# A nanobody on the helical face of an MmcQ/YjbR protein

The surface this nanobody covers is built mainly from two helices of its target, a bacterial MmcQ/YjbR family DNA-binding protein. One presents mostly nonpolar side chains, the other mixes nonpolar and acidic ones, and loops border both.

Target sequence: MDGGLTSYDFRKSLPHLALSFPDATEQPHFEITSFRVGKKIFATLNADHNRATLLLPLLQQDAIVSLNPEAFSPVPNKWGTHGWTHVDLKQVKKGLLTDALEVAYTAVAPKKPTSATKSSKPTKSKAGRKS

Starting nanobody: QVQLVESGGGSVQAGGSLRLSCAASGSISSFIIVGWFRQAPGKEREGVAALSWSYGFKYYADSVKGRFTVSLDNAKNTVYLQMNSLKPEDTALYYCAAFPRTGGGGGFPRIYAYWGQGTQVTVSA

The predicted pose of the binder on its target:
């Protein structure tokens, strides 16, 4: 029986946060759950180990790691050099996980809502001639 | 596209204060995080303080907690870093960075971070 409880449990809140993004879905697989937009994974959760991974663009990975190096670190293999980032859910600063999740989601999400219609774009006149 | 311009750096004696500004041109409501990072000679760049646009959270490195405050002025499209009780260890080139909410099509090679050129802060003993 676990003796200590916290009022803020990222293992429970992370799925709610990830699934709150448009078109996000989850796919459980053994002890790991992935969070996706279509087939693109932006986050995973290993609740038993209090660990998540996020797929962050490299510049944001570097920046976010530097804001909370106690919790964020690149995955220590080739995947880390492509943006996969470990998150220690017991060390992550309040709110930073939420923001980092949004960064990861934004990197894989479509640039327009699914309700956007294809419309013919007006041919814009060129501002000048060949000069 | 967004440009970030830092200002407010300078030289100050230990115990003094400075206020850095990061003025953003373009759409500022599209940021997830805006923050301050610093790099001292011979050291790795480190995060100093940042602000969540969506949720209002503020993040601080342990070394600056209680001394530095990050804030936002929406009317001026400007993020500030108030630095009080400055120490020689705070000497560094300070950069502003912003993470836009829209990454332009959902692929990695989009622009997902804007960085300023940096402003120097020098704290003498």
């Amino acid at each position: 029986m676990d003796g200590g409880l916290t009022s803020y449990d990222f293992r429970k809140s992370l799925p709610h946060l990830a699934l709150s993004f448009p078109d996000a879905t989850e796919q459980p697989h053994f002890e790991i759950t992935s969070f996706r937009v279509g087939k693109k994974i932006f986050a995973t959760l290993n609740a038993d180990h209090n660990r998540a991974t996020l797929l962050l663009p490299l510049l944001q990975q570097d920046a976010i790691v530097s804001l909370n190096p106690e919790a964020f670190s690149p995955v220590p293999n080739k995947w880390g050099t492509h943006g996969w980032t470990h998150v220690d859910l017991k060390q992550v600063k309040k709110g930073l996980l939420t923001d980092a999740l949004e960064v990861a989601y934004t990197a894989v999400a479509p640039k327009k809502p699914t309700s956007a219609t294809k419309s013919s774009k007006p041919t814009k006149s060129k501002a000048g001639r060949k000069s | 596209q967004v440009q970030l311009v830092e200002s407010g750096g300078g030289s100050v004696q230990a115990g003094g204060s400075l206020r850095l500004s990061c003025a953003a041109s373009g759409s500022i409501s599209s940021f997830i995080i805006v923050g301050w990072f610093r790099q001292a000679p011979g050291k790795e760049r480190e995060g100093v303080a940042a602000l969540s646009w969506s949720y209002g959270f503020k993040y601080y490195a342990d070394s600056v907690k209680g001394r530095f405050t990050v804030s936002l002025d929406n009317a001026k499209n400007t993020v500030y870093l108030q630095m009080n009780s400055l120490k020689p260890e705070d000497t560094a080139l300070y950069y502003c960075a912003a993470f836009p909410r829209t990454g332009g099509g959902g692929g990695f090679p989009r622009i997902y971070a804007y960085w300023g050129q940096g402003t120097q802060v020098t704290v003498s003993a």

Residues are numbered sequentially along each chain, without an antibody numbering scheme. On the target, the first helix runs through Leu59 to Leu67 and the second through Leu96 to Val108, including the acidic Asp99 and Glu102. All structures and effects described here come from computation, not experiment. Each round tests one swap in the binder against the baseline, the best design so far.

## Where the CDRs meet the helices

Adding I33K to the binder should make binding much weaker. The binder's Ile33, in CDR1, packs against the target's Asp99. Lysine might seem a natural partner for that acid, yet the variant cannot be docked reliably. The position probably needs nonpolar bulk, with a charge too costly to bury. The starting design remains the baseline.

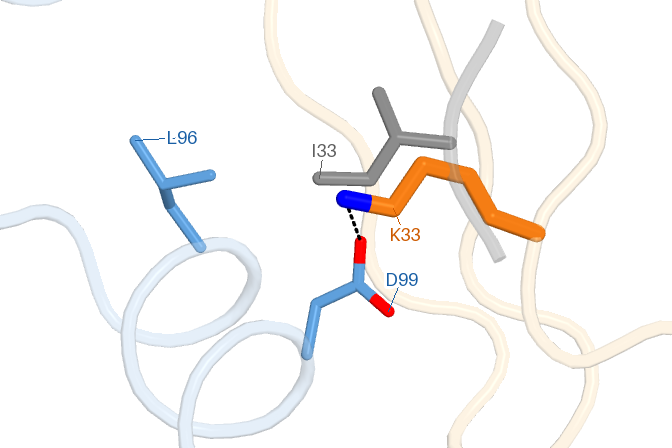
I33K beside the target's Leu96 and Asp99, with the old side chain gray, the new one orange and target residues blue. These views use one predicted model apiece and draw its polar contacts as dashes; the description keeps to bonds found in a majority of the models.

Owing to A113L, the modelled complex strengthens. In CDR3, the binder's Ala113 touches the target's Leu59, while leucine reaches Gln60 as well, plausibly covering more of the helix. The binder also shifts, and its Ile111 takes over from its Tyr112 against the target's Pro57. A113L enters the baseline.

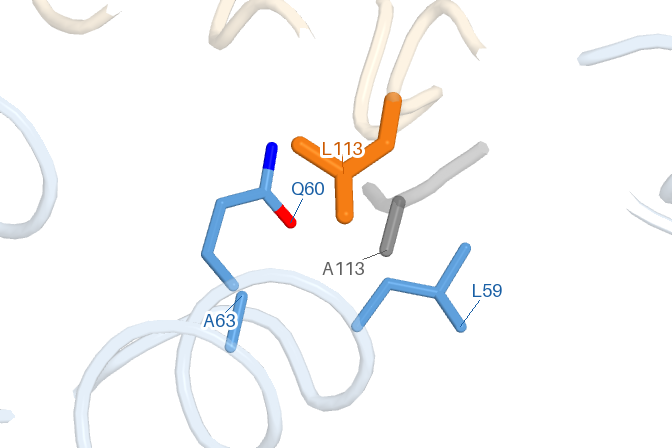
A113L with the target's Leu59, Gln60 and Ala63.

F57Y is a large predicted loss for binding. The binder's Phe57, in CDR2, lies against the target's Gly95, where the absence of a side chain lets a ring approach the backbone. Tyrosine adds just a hydroxyl, but no dependable binding mode emerges. The fit may be too exact for an extra polar group, and phenylalanine stays.

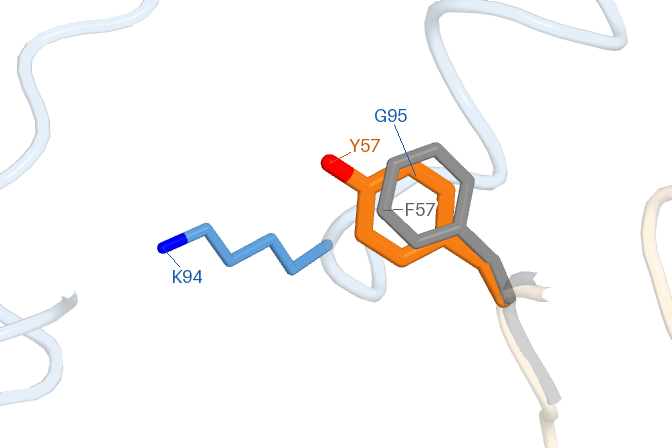
F57Y, overlaid on the earlier pose, with the target's Lys94 and Gly95.

## Along the CDR3 loop

With G105S in place, predicted binding stays about level. The binder's Gly105 only grazes the target's Lys111, and serine makes no lasting contact, although the binder shifts. Little seems to depend on this exchange, and the baseline keeps glycine.

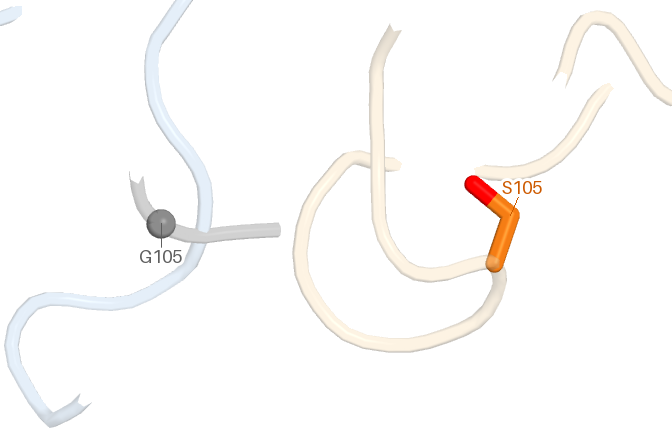
G105S, with the old binder overlaid on the new pose and no target residue near enough to draw.

Engagement of the target by the L113N variant is computed to wane sharply. The binder's Leu113 packs on the target's Leu59 and Gln60, whereas asparagine merely brushes Leu59. The pose moves, and the binder's Ile111 leaves the target's Pro57. Asparagine branches like leucine, but its polar amide is presumably a poor match for a greasy neighbor. Leucine is retained.

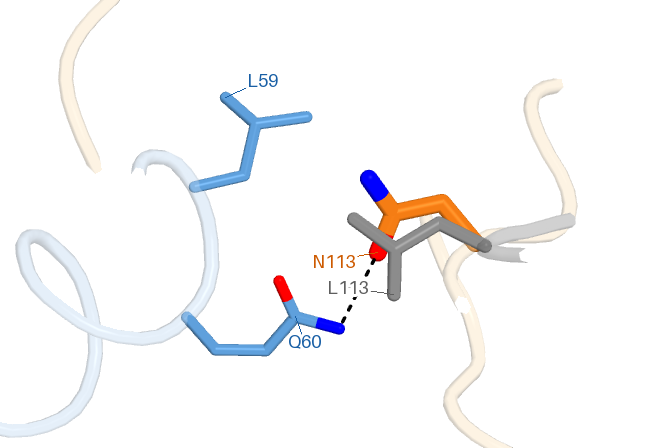
L113N near the target's Leu59 and Gln60, with the old binder overlaid on the new pose.

Adding G107S to the binder should make binding tighter. The binder's Gly107 skims the target's Ala107 and Val108, and serine has no stable contact at all. The gains appear elsewhere as the pose adjusts: the binder's Gly104 forms a backbone hydrogen bond with the target's Ala107, while its Tyr55 and Phe108 settle against the target's Thr98 and Leu55, respectively. Serine allows fewer backbone conformations than glycine, so it may favor a useful loop shape. G107S joins A113L in the baseline.

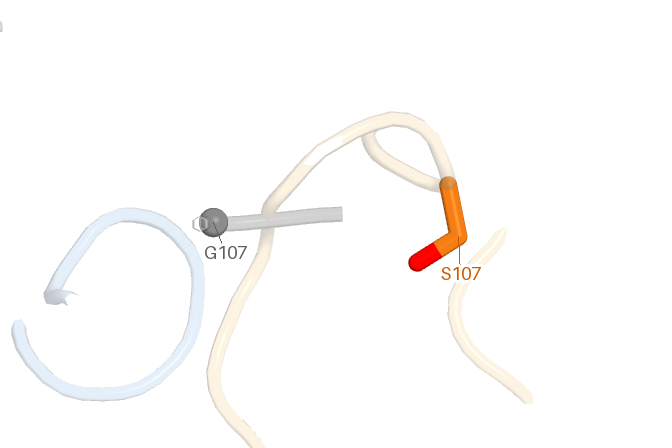
G107S, with the old binder overlaid on the new pose and no target residue within drawing range.

Owing to P109L, the predicted complex weakens greatly. The binder's Pro109 rests on the target's Leu58 and shares a backbone hydrogen bond with it, but leucine holds no consistent contact. The binder's Gly104 also loses its bond to the target's Ala107, and its Leu113 comes off the target's Gln60. Such scattered losses suggest that proline's rigid ring organizes the loop. The swap is dropped.

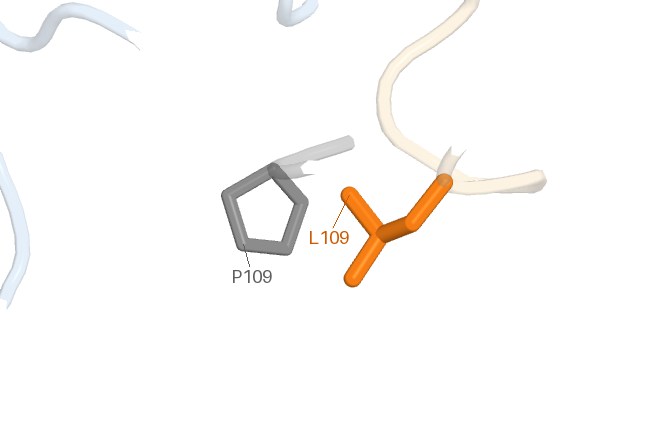
P109L, with the old binder overlaid on the new pose and no target residue close enough to show.

## The base of CDR3 and the face of CDR2

F99S is expected to be a major loss for binding. The binder's Phe99, near the start of CDR3, packs on the target's Gln60, Ala63 and Ile64. With serine, the model finds no convincing pose. A small polar side chain would leave this largely hydrophobic patch uncovered, and the baseline stands.

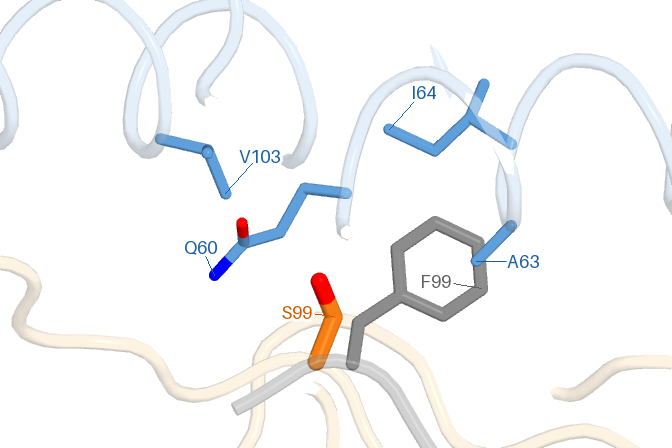
F99S facing the target's Gln60, Ala63, Ile64 and Val103.

With R101E in place, predicted binding falls steeply. The binder's Arg101 forms a salt bridge with the target's Glu102. Glutamate would put one negative charge opposite another, a likely reason why the variant has no reliable placement. Arginine stays.

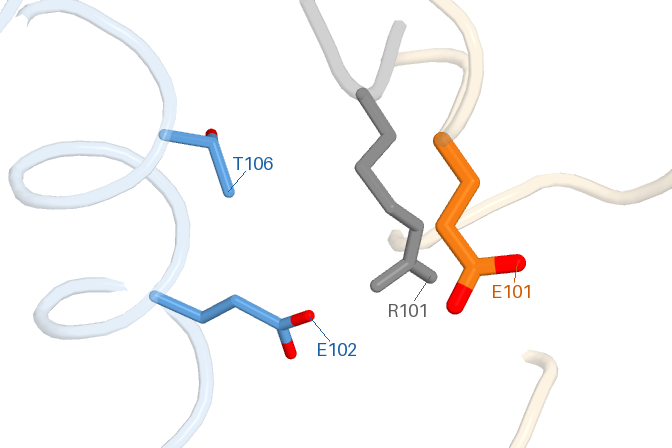
R101E, overlaid on the earlier pose, with the target's Glu102 and Thr106.

Engagement of the target by the Y59L variant drops heavily in the model. The binder's Tyr59, in CDR2, packs along the target's Lys93, Gly95 and Leu96, and hydrogen-bonds to Asp99 and the Gly95 backbone. Leucine offers neither a flat ring nor a hydroxyl, which may be why no credible complex results. The baseline is unchanged.

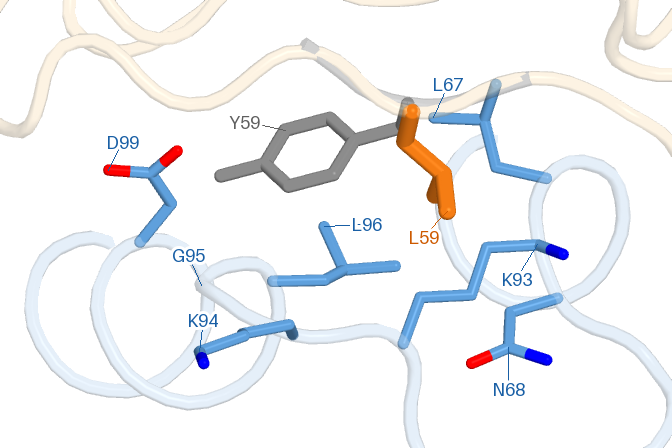
Y59L, overlaid on the earlier pose, amid target residues including Lys93, Gly95, Leu96 and Asp99.

Adding Y59K to the binder should also make binding far weaker. Lysine could in principle pair with the target's Asp99, but it would bring a positive charge near the target's Lys93, and its docking is again uncertain. Neither a nonpolar nor a charged replacement serves, suggesting that the site needs tyrosine's combination of ring and hydroxyl. Tyrosine is kept.

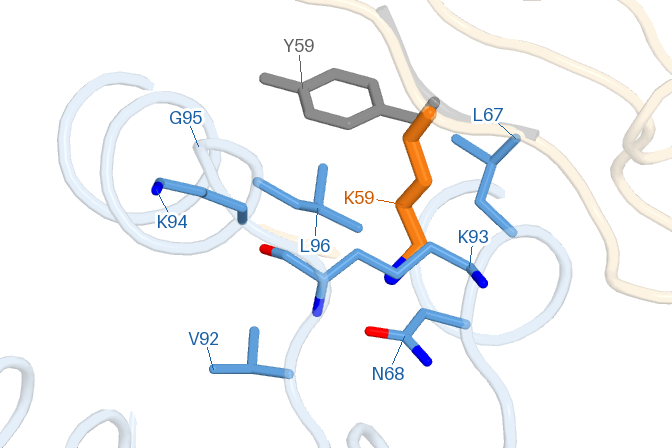
Y59K, overlaid on the earlier pose, amid target residues including Leu67, Lys93, Gly95 and Leu96.

Owing to F99Q, the computed complex weakens severely. Glutamine is longer than serine, yet it too yields no trustworthy pose in place of the ring that covers the target's Gln60, Ala63 and Ile64. Length alone apparently cannot make up for lost hydrophobic surface, so the binder keeps Phe99.

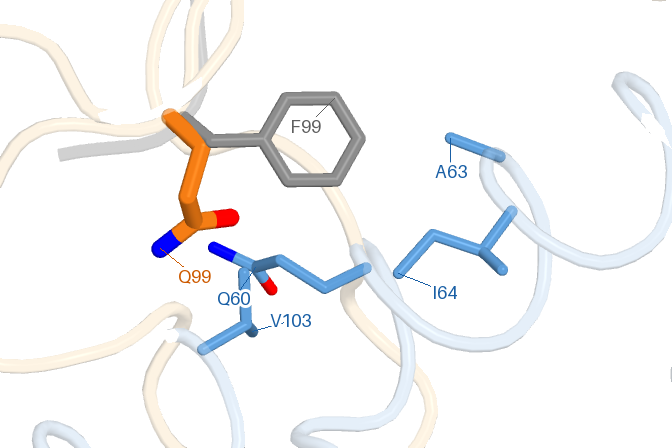
F99Q, overlaid on the earlier pose, with the target's Gln60, Ala63, Ile64 and Val103.

F57L is a substantial predicted loss for binding. In this baseline, the binder's Phe57 lies across the target's Gly95 and Thr98. Leucine preserves the hydrophobic character, but the variant finds no secure orientation. Together with the tyrosine result, this points to a need for a flat, wholly nonpolar ring. Phenylalanine remains.

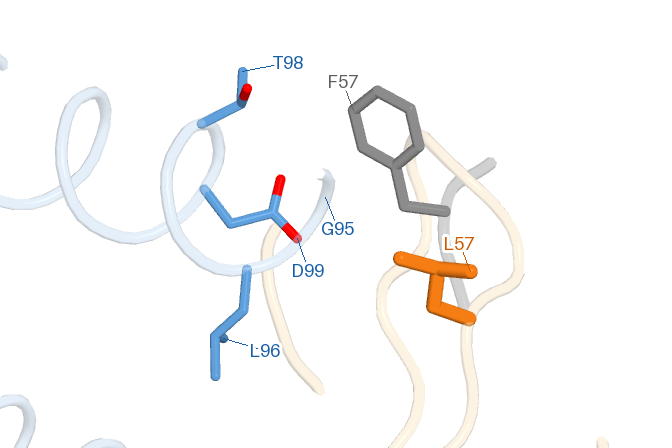
F57L beside the target's Gly95, Leu96, Thr98 and Asp99.

## Side chains against the two helices

With L113V in place, modelled binding falls a long way. Valine only grazes the target's Leu59 and Gln60, where the binder's Leu113 packs properly. Farther along CDR3, Gly104 loses its bond to the target's Ala107, and the binder's Phe108 leaves the target's Leu55 and Leu56. Valine is nonpolar but shorter and branches closer to the backbone, so reach and shape probably matter too. Leucine stays.

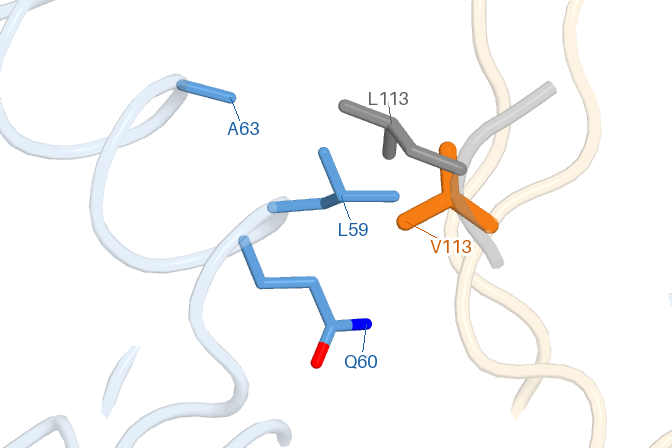
L113V with the target's Leu59, Gln60 and Ala63.

Engagement of the target by the F99M variant is predicted to wane, though less drastically than with serine or glutamine. Methionine keeps the packing on the target's Gln60 and Ile64 but misses Ala63. The salt bridge from the binder's Asp62 to the target's Lys93 also disappears, as do its Tyr55 and Gly104 contacts with the target's Thr98 and Ala107. A flexible nonpolar chain seems only a partial substitute for the ring, which is retained.

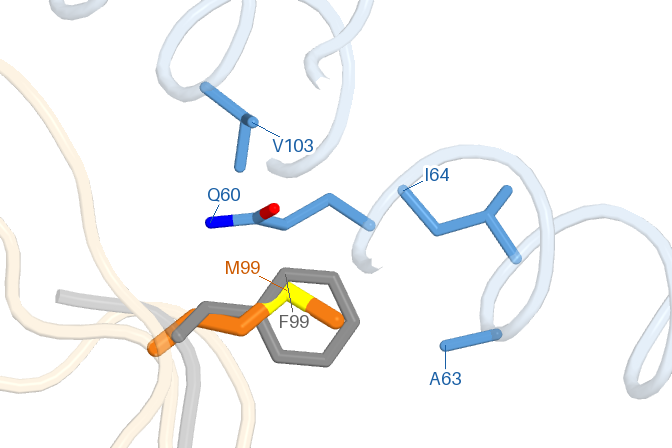
F99M facing the target's Gln60, Ala63, Ile64 and Val103.

Adding I33L to the binder should leave binding much the same. Leucine packs against the target's Asp99 just as isoleucine does. Set beside the lysine result, this suggests that nonpolar bulk matters more here than the exact branching. With no clear gain, the baseline keeps isoleucine.

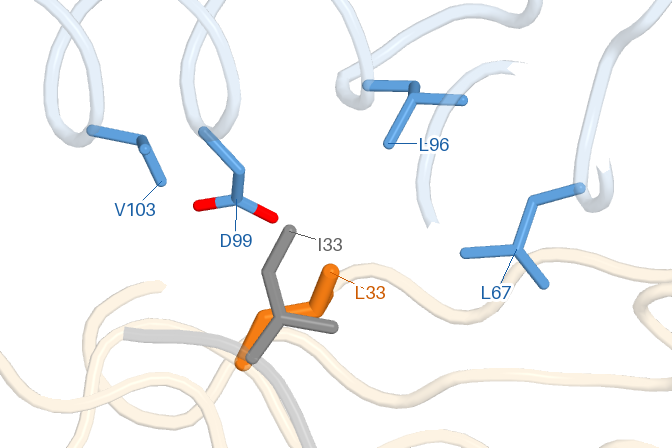
I33L among the target's Leu67, Leu96, Asp99 and Val103.

Owing to A50V, the complex is expected to weaken drastically. The binder's Ala50, in CDR2, sits against the target's Leu67, and with valine no well-defined pose is found. The space probably accommodates a methyl group and little more, so extra bulk could prop the surfaces apart. Alanine stays.

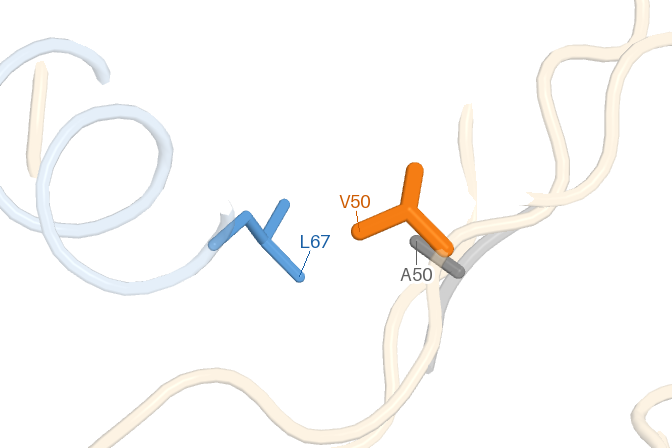
A50V, overlaid on the earlier pose, beside the target's Leu67.

Y55K is a predicted gain for binding. The binder's Tyr55, in CDR2, packs on the target's Thr98. Lysine preserves that contact and adds salt bridges to the target's Asp99 and Glu102. These appear to outweigh the loss of hydrogen bonds from the binder's Tyr59 and Pro109 to the target's backbone at Gly95 and Leu58. Unlike lysine at binder position 33 or 59, this one can presumably reach the acids without displacing an essential side chain. Y55K enters the baseline.

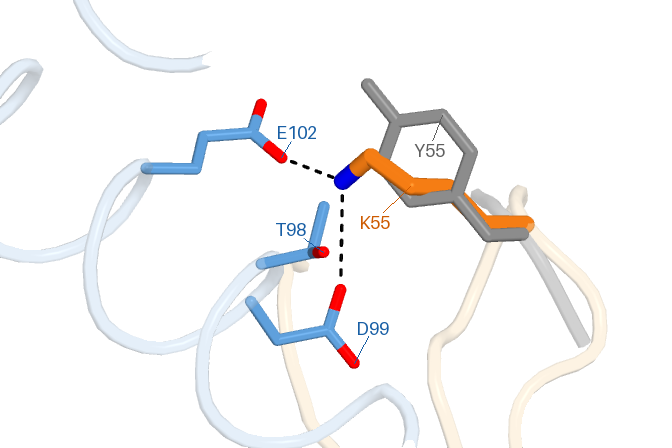
Y55K with the target's Thr98, Asp99 and Glu102.

## What this surface asks of a binder

The best design carries Y55K+G107S+A113L. Its interface is modelled with confidence, and it is predicted to bind far better than the starting nanobody.

Final nanobody: QVQLVESGGGSVQAGGSLRLSCAASGSISSFIIVGWFRQAPGKEREGVAALSWSKGFKYYADSVKGRFTVSLDNAKNTVYLQMNSLKPEDTALYYCAAFPRTGGGGSFPRIYLYWGQGTQVTVSA

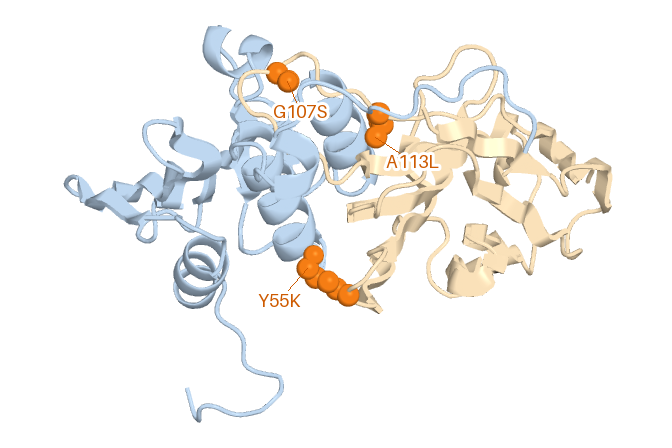
The whole final complex, with the target pale blue, the binder pale orange and side chains that differ from the start shown as orange spheres.

Against the target's first helix, the predictions favor well-fitted nonpolar side chains: phenylalanine at binder position 99 over Ala63 and Ile64, leucine at 113 against Leu59, and a small alanine at 50 against Leu67. Polar replacements at 99 and 113, valine at 113 or 50, and even methionine at 99 are disfavored.

Around the target's Gly95 and the start of the second helix, they favor the binder's Phe57 and Tyr59, with isoleucine or leucine at 33. The target's Asp99 and Glu102 invite positive charge, supplied by the binder's Lys55 and Arg101. Placement matters, however, so avoid lysine at binder positions 33 and 59, as well as an acid at 101.

Within CDR3, the predictions favor keeping Pro109 and placing serine at 107, probably because both help shape the loop that presents the binder's Gly104 and Phe108 to the target.